The target is a galectin from Mormyridae, possibly a single domain of the protein.

Target sequence: MNLTMTGMPLKATKQLKITAIPNLDARRFMISVGHQENATALIFDVRFNHQGDLRVIILNSLRNGSYSTEKREKHFLFQEAKEFEITITFNREEFHVKIPDDYPVSFPNCFGDDQYSFIQVFGDINIKSFNIE

Starting nanobody, numbered sequentially along the chain: QVQLQESGGGLVQPGGSLRLSCAASGSFVSNYDMGWYRQPPGKQREWVATITVKDEIRYADSVKGRFAISRDNAKNTVYLQMNDLKPEDTAVYYCNAERFFRESWGQGTQVTVSS

All structures and binding changes described here came from computer predictions, not laboratory measurements.

Round 1 put aspartate in place of Glu98 and tryptophan in place of Phe101, both in the binder's CDR3 loop, and predicted binding was essentially unchanged. The shorter acid kept the salt bridge to target Arg28 but lost hydrogen bonds to target His50 and Gln51. Tryptophan still lay against the target's Met30 and Phe122, exchanging Ser32 and Gln120 for Ile43 and Asp45. The starting design remained the running best.

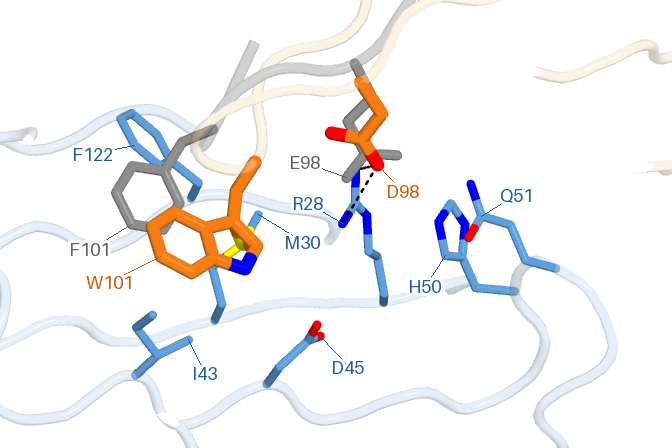
Asp98 and Trp101 near target Arg28, Met30 and Phe122, with old side chains gray, new ones orange and target residues blue. Throughout, dashed lines are the polar contacts of just the one model drawn; the text counts only contacts that most of the models share.

Valine in place of both Phe100 and Phe101, in round 2, was predicted to boost binding. Phe100 had only grazed the target, whereas Val100 nestled against its Ile43, Leu62 and Tyr67 and made a backbone hydrogen bond to Tyr67. Val101 retained contact with target Gln120 and Phe122, and the binder's framework Tyr37 gained a hydrogen bond to target Gln51. Smaller side chains may have let the loop settle closer. This became the running best.

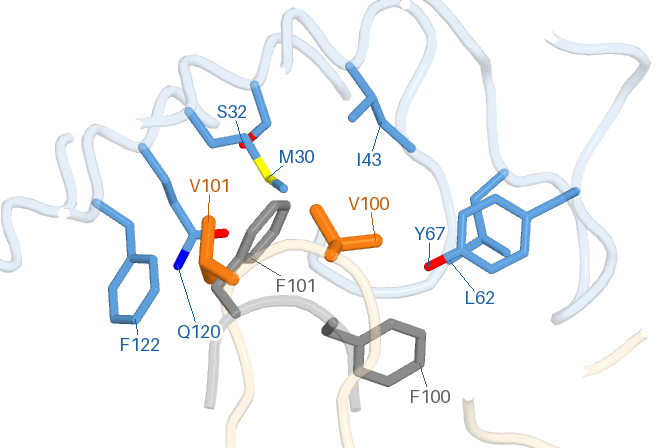
Val100 and Val101 with target Ile43, Leu62, Tyr67, Gln120 and Phe122.

With lysine in place of Val53 in CDR2 and tryptophan in place of Val101, the round 3 design was predicted to bind far more weakly. Lysine touched target Tyr67 as valine had. Tryptophan left target Phe122 and hydrogen-bonded to target Glu37. Since Trp101 had been tolerated in round 1, bulk alone was an incomplete explanation, and either mutation could have been responsible. Neither was kept.

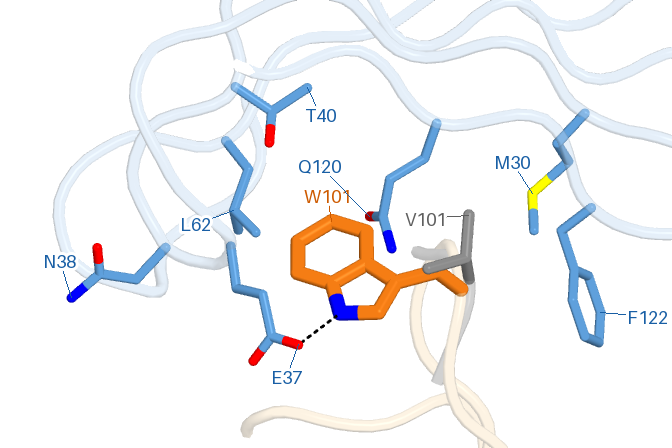
Trp101 with target Glu37, Gln120 and Phe122.

Round 4 introduced leucine in place of Ile57 in CDR2 and alanine in place of Val100, and the predicted effect was positive. Neither residue at 57 made lasting contact. Alanine gave up valine's nonpolar contacts but preserved the backbone hydrogen bond to target Tyr67. The binder's Arg99 now reached target Leu62 and Gly65, although its Lys54 lost a hydrogen bond to target Ser68. Trimming position 100 may have made room for its neighbor. Both mutations entered the running best.

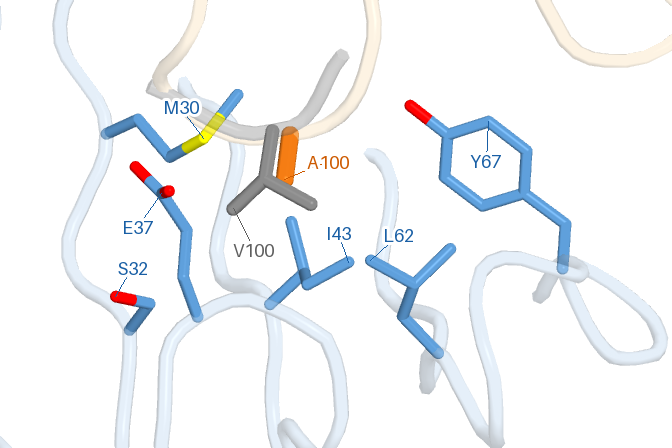
Ala100 with target Ile43, Leu62 and Tyr67.

In round 5, isoleucine in place of Arg58 in CDR2 and proline in place of Glu103 in CDR3 were expected to hurt severely. Arg58, despite lying near the target's positively charged Arg47 and Arg72, had formed a salt bridge with target Asp53 and a hydrogen bond to the backbone of target Gln51. Isoleucine's hydrocarbon side chain could supply neither. Proline kept the contact with target Phe122, but may also have constrained the loop. The pair was discarded.

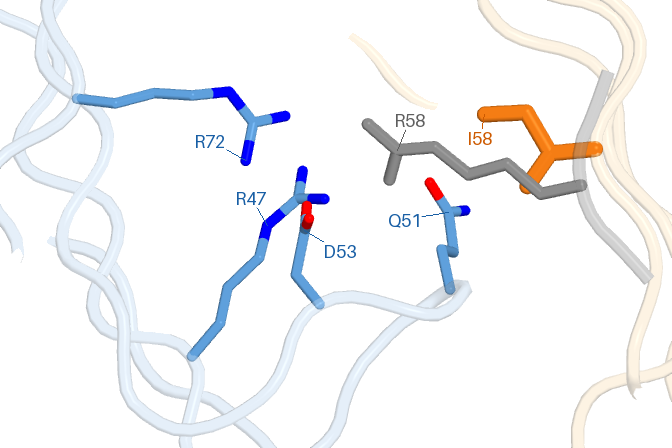
Ile58 with target Arg47, Gln51, Asp53 and Arg72.

Asparagine in place of Glu98 and leucine in place of Arg99 were predicted to diminish binding in round 6, leaving the running best unchanged. The neutral amide made only a hydrogen bond to target Arg28, without the salt bridge or the bonds to target His50 and Gln51. Leucine covered the same target residues as arginine but lost its hydrogen bond to the Gly65 backbone. Because Asp98 had been tolerated, the missing negative charge was a plausible cause.

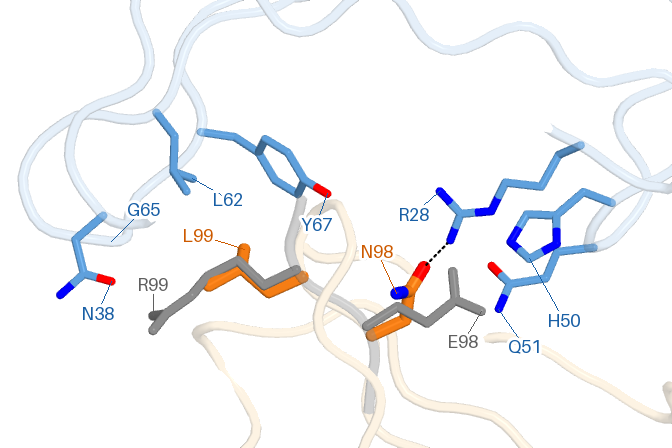
Asn98 and Leu99 with target Arg28, His50, Gln51, Leu62 and Tyr67.

Round 7 tried tyrosine in place of Asp33 in CDR1 and serine in place of Asn96 in CDR3, with a roughly neutral predicted effect. Both original residues had merely brushed target Gln51. Tyrosine leaned against target Tyr67 and hydrogen-bonded to target Glu70, while serine made no lasting contact. The binder's Glu98 gained a salt bridge to target Arg47 but approached the like-charged Asp45, and other CDR3 contacts loosened. Gains and losses perhaps canceled, and the running best stood.

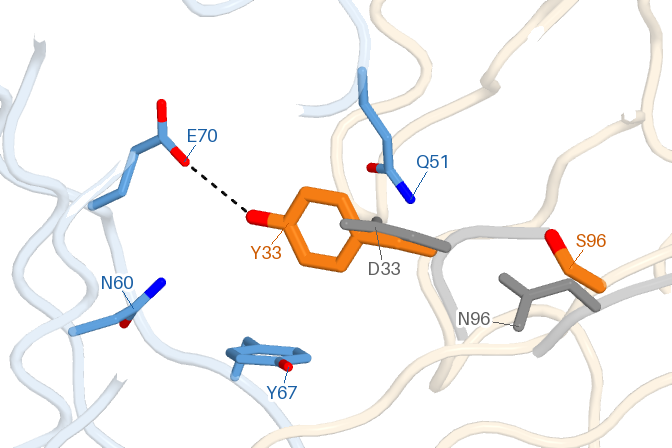
Tyr33 and Ser96 with target Gln51, Tyr67 and Glu70.

For phenylalanine in place of Asn31 in CDR1 and tyrosine in place of Ala100, in round 8, the predicted effect was strongly negative. Phe31 lost asparagine's faint contact with target Gly65. Tyr100 kept the backbone bond and reached target Glu37 and Leu62, but the binder's Thr50, Val53 and Arg99 each lost a contact. The large ring may have displaced other parts of the interface. Both mutations were dropped.

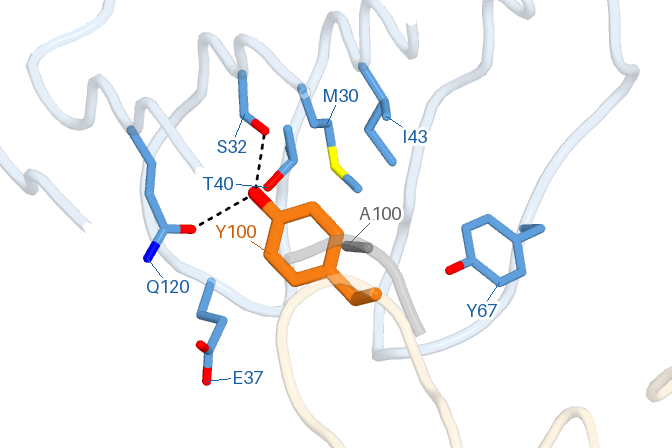
Tyr100 with target Glu37, Ile43 and Tyr67.

Round 9 placed lysine in place of Arg58 and threonine in place of Arg99, and the design was predicted to bind much more weakly. Lysine stayed near the target's Arg47 and Arg72 without reproducing the bonds to its Asp53 and Gln51. This suggested that arginine's reach and branched hydrogen-bonding group mattered beyond its charge. The shorter threonine also lost most of the contact around target Leu62 and Tyr67. The running best was retained.

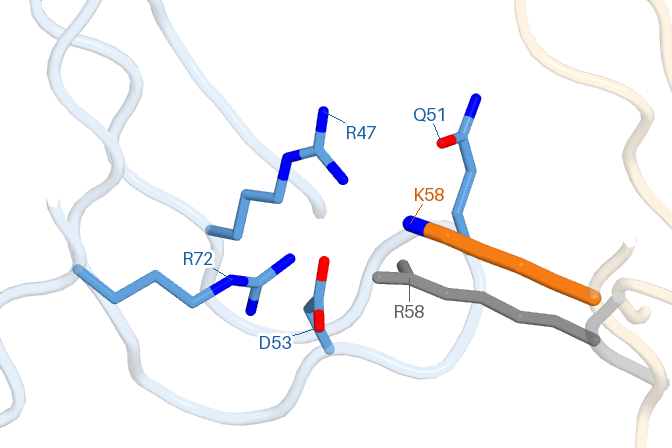
Lys58 with target Arg47, Gln51, Asp53 and Arg72.

In round 10, isoleucine in place of Asn96 and serine in place of Arg102 in CDR3 were expected to hurt binding. Isoleucine found no stable partner. Arg102 had rested against target Glu37 and formed a salt bridge with it, which short, neutral serine could not do. Position 96 had contributed little contact, so the lost ion pair seemed the likelier cause. Neither mutation went forward.

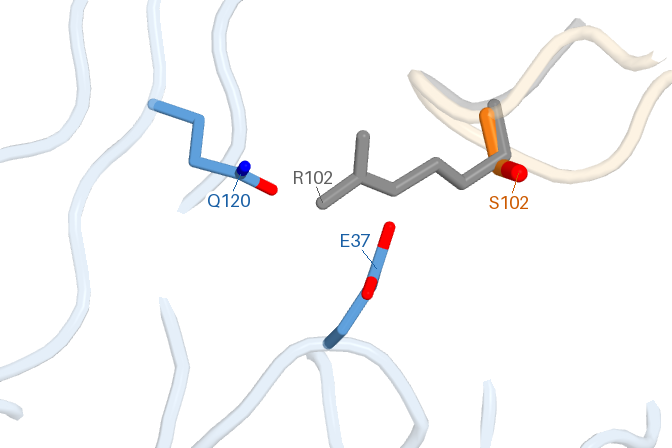
Ser102 with target Glu37 and Gln120.

The predicted effect of round 11, glutamine in place of Glu98 and leucine in place of Glu103, was negative. Leucine maintained the contact with target Phe122. Glutamine, nearly glutamate's shape but uncharged, kept just a hydrogen bond to target Arg28 and lost those to target His50 and Gln51. As in round 6, this pointed to a need for an acid at 98, and the running best stayed as it was.

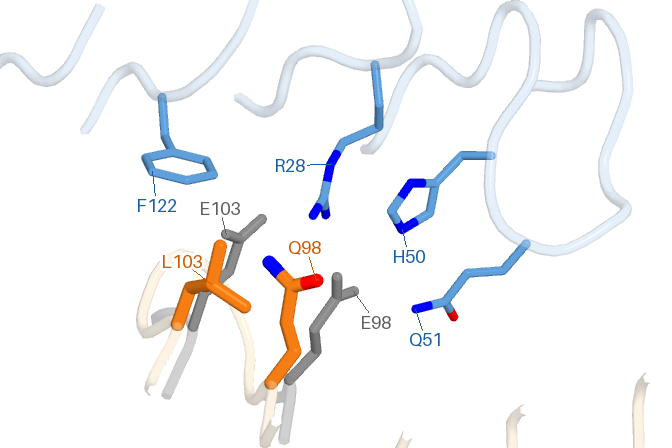
Gln98 and Leu103 with target Arg28, His50, Gln51 and Phe122.

Round 12 combined arginine in place of Asn31 with isoleucine in place of Arg99, and the design was predicted to bind more tightly. The long Arg31 hydrogen-bonded to the backbone of target Asn64 and Gly65, a loop that asparagine had scarcely reached. Isoleucine gave up the bond to Gly65 but kept nonpolar contact with target Leu62 and Tyr67. The two appeared to divide the work Arg99 had done, though neither was tested alone. This design became the running best.

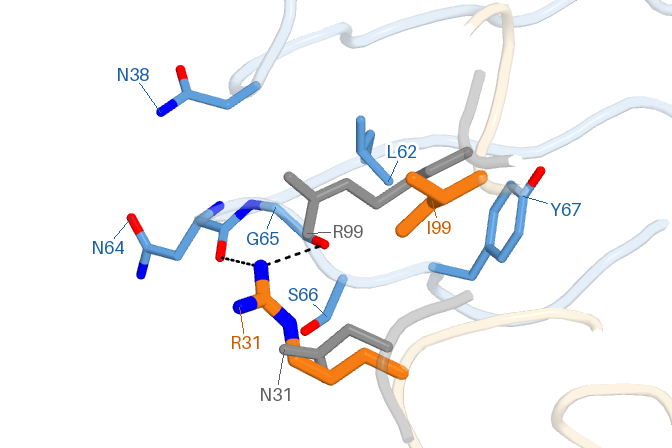
Arg31 and Ile99 with target Leu62, Asn64, Gly65 and Tyr67.

Serine in place of Arg58 with tyrosine in place of Ala100, in round 13, was predicted to diminish binding sharply. Serine made none of arginine's contacts. Tyrosine spread across target Glu37, Asn38, Leu62 and Gly65 but lost the backbone bond to target Tyr67. The binder shifted on the target, and its Tyr37, Val53 and Ile99 each lost a contact. The pair was not adopted.

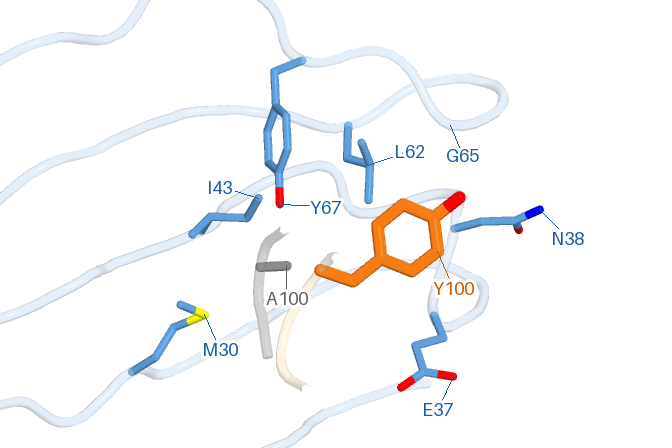
Tyr100 with target Glu37, Asn38, Leu62, Gly65 and Tyr67.

Round 14 used serine in place of both Thr50 and Arg58 in CDR2, which was expected to hurt. Ser50 sat closer to target Gln51 than threonine had, but Ser58 only skimmed that residue and lacked the salt bridge to target Asp53. The setback was smaller than in round 13, consistent with Tyr100 having carried a cost of its own. The running best held.

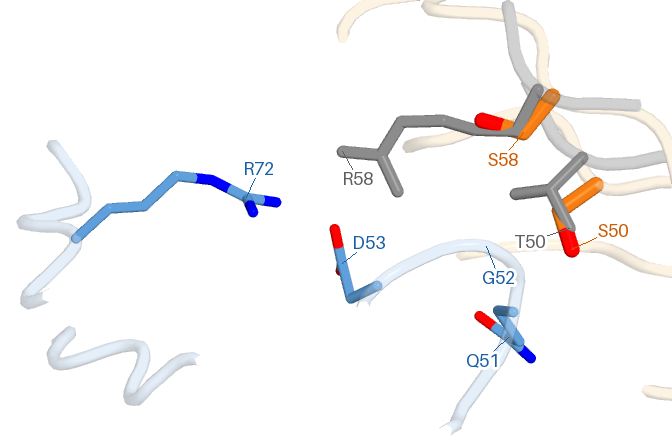
Ser50 and Ser58 with target Gln51, Gly52 and Asp53.

With histidine in place of Arg31 and glycine in place of Glu98, round 15 had a large negative predicted effect. The shorter histidine no longer bonded to the backbone of target Asn64 and Gly65. Glycine, having no side chain, lost every link to target Arg28, His50 and Gln51. Two polar anchors disappeared together, so their shares of the loss were unclear. Both mutations were set aside.

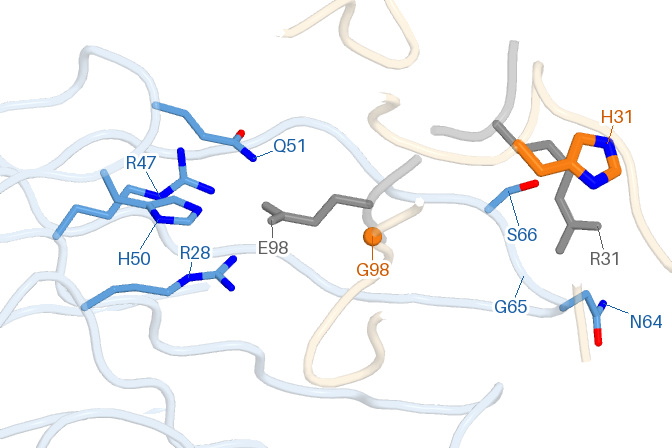
His31 and Gly98 with target Arg28, His50, Gln51, Asn64 and Gly65.

In round 16, valine in place of both Arg58 and Ile99 gave a design predicted to bind more weakly, and it was not kept. Val99 still met target Leu62 and Tyr67, whereas Val58 made only glancing contact with target Gln51 and Gly52. The loss of arginine's polar bonds was again the more probable explanation.

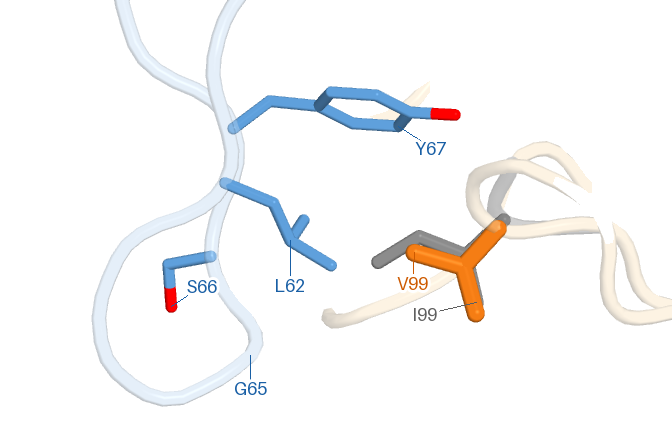
Val99 with target Leu62, Gly65 and Tyr67.

The best design overall was that of round 12, carrying Arg31, Leu57, Ile99, Ala100 and Val101. It had a confidently modelled interface and was predicted to bind far more tightly than the starting nanobody.

Final sequence: QVQLQESGGGLVQPGGSLRLSCAASGSFVSRYDMGWYRQPPGKQREWVATITVKDELRYADSVKGRFAISRDNAKNTVYLQMNDLKPEDTAVYYCNAEIAVRESWGQGTQVTVSS

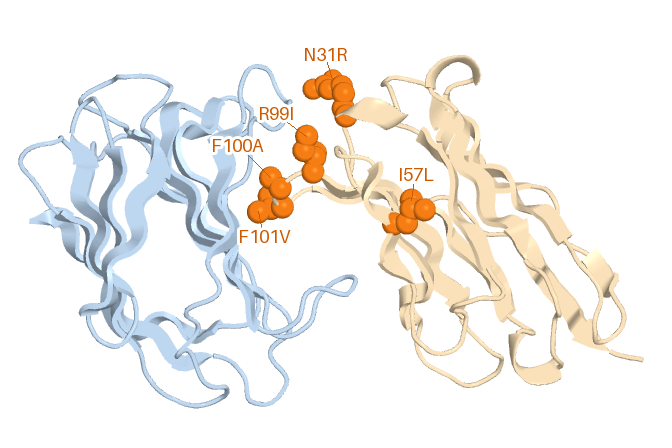
The final complex, with the target pale blue, the binder pale orange and the side chains that differ from the start as orange spheres.

The predictions favored a compact, nonpolar stretch of CDR3: isoleucine at 99 against target Leu62 and Tyr67, a small residue at 100 with its backbone bonded to target Tyr67, and valine at 101 against target Gln120 and Phe122. Around it they favored charged anchors: an acid at 98 for target Arg28, and arginines at 58 for target Asp53 and Gln51, at 102 for target Glu37, and at 31 for the backbone of target Asn64 and Gly65. The binder's framework Tyr37 and Trp47 added contacts at target Gln51, and its Val53 at target Tyr67.

Although mutations always came in pairs, the recurring patterns argued against tyrosine at 100, an uncharged residue at 98, and any of the tested replacements for Arg58, even lysine.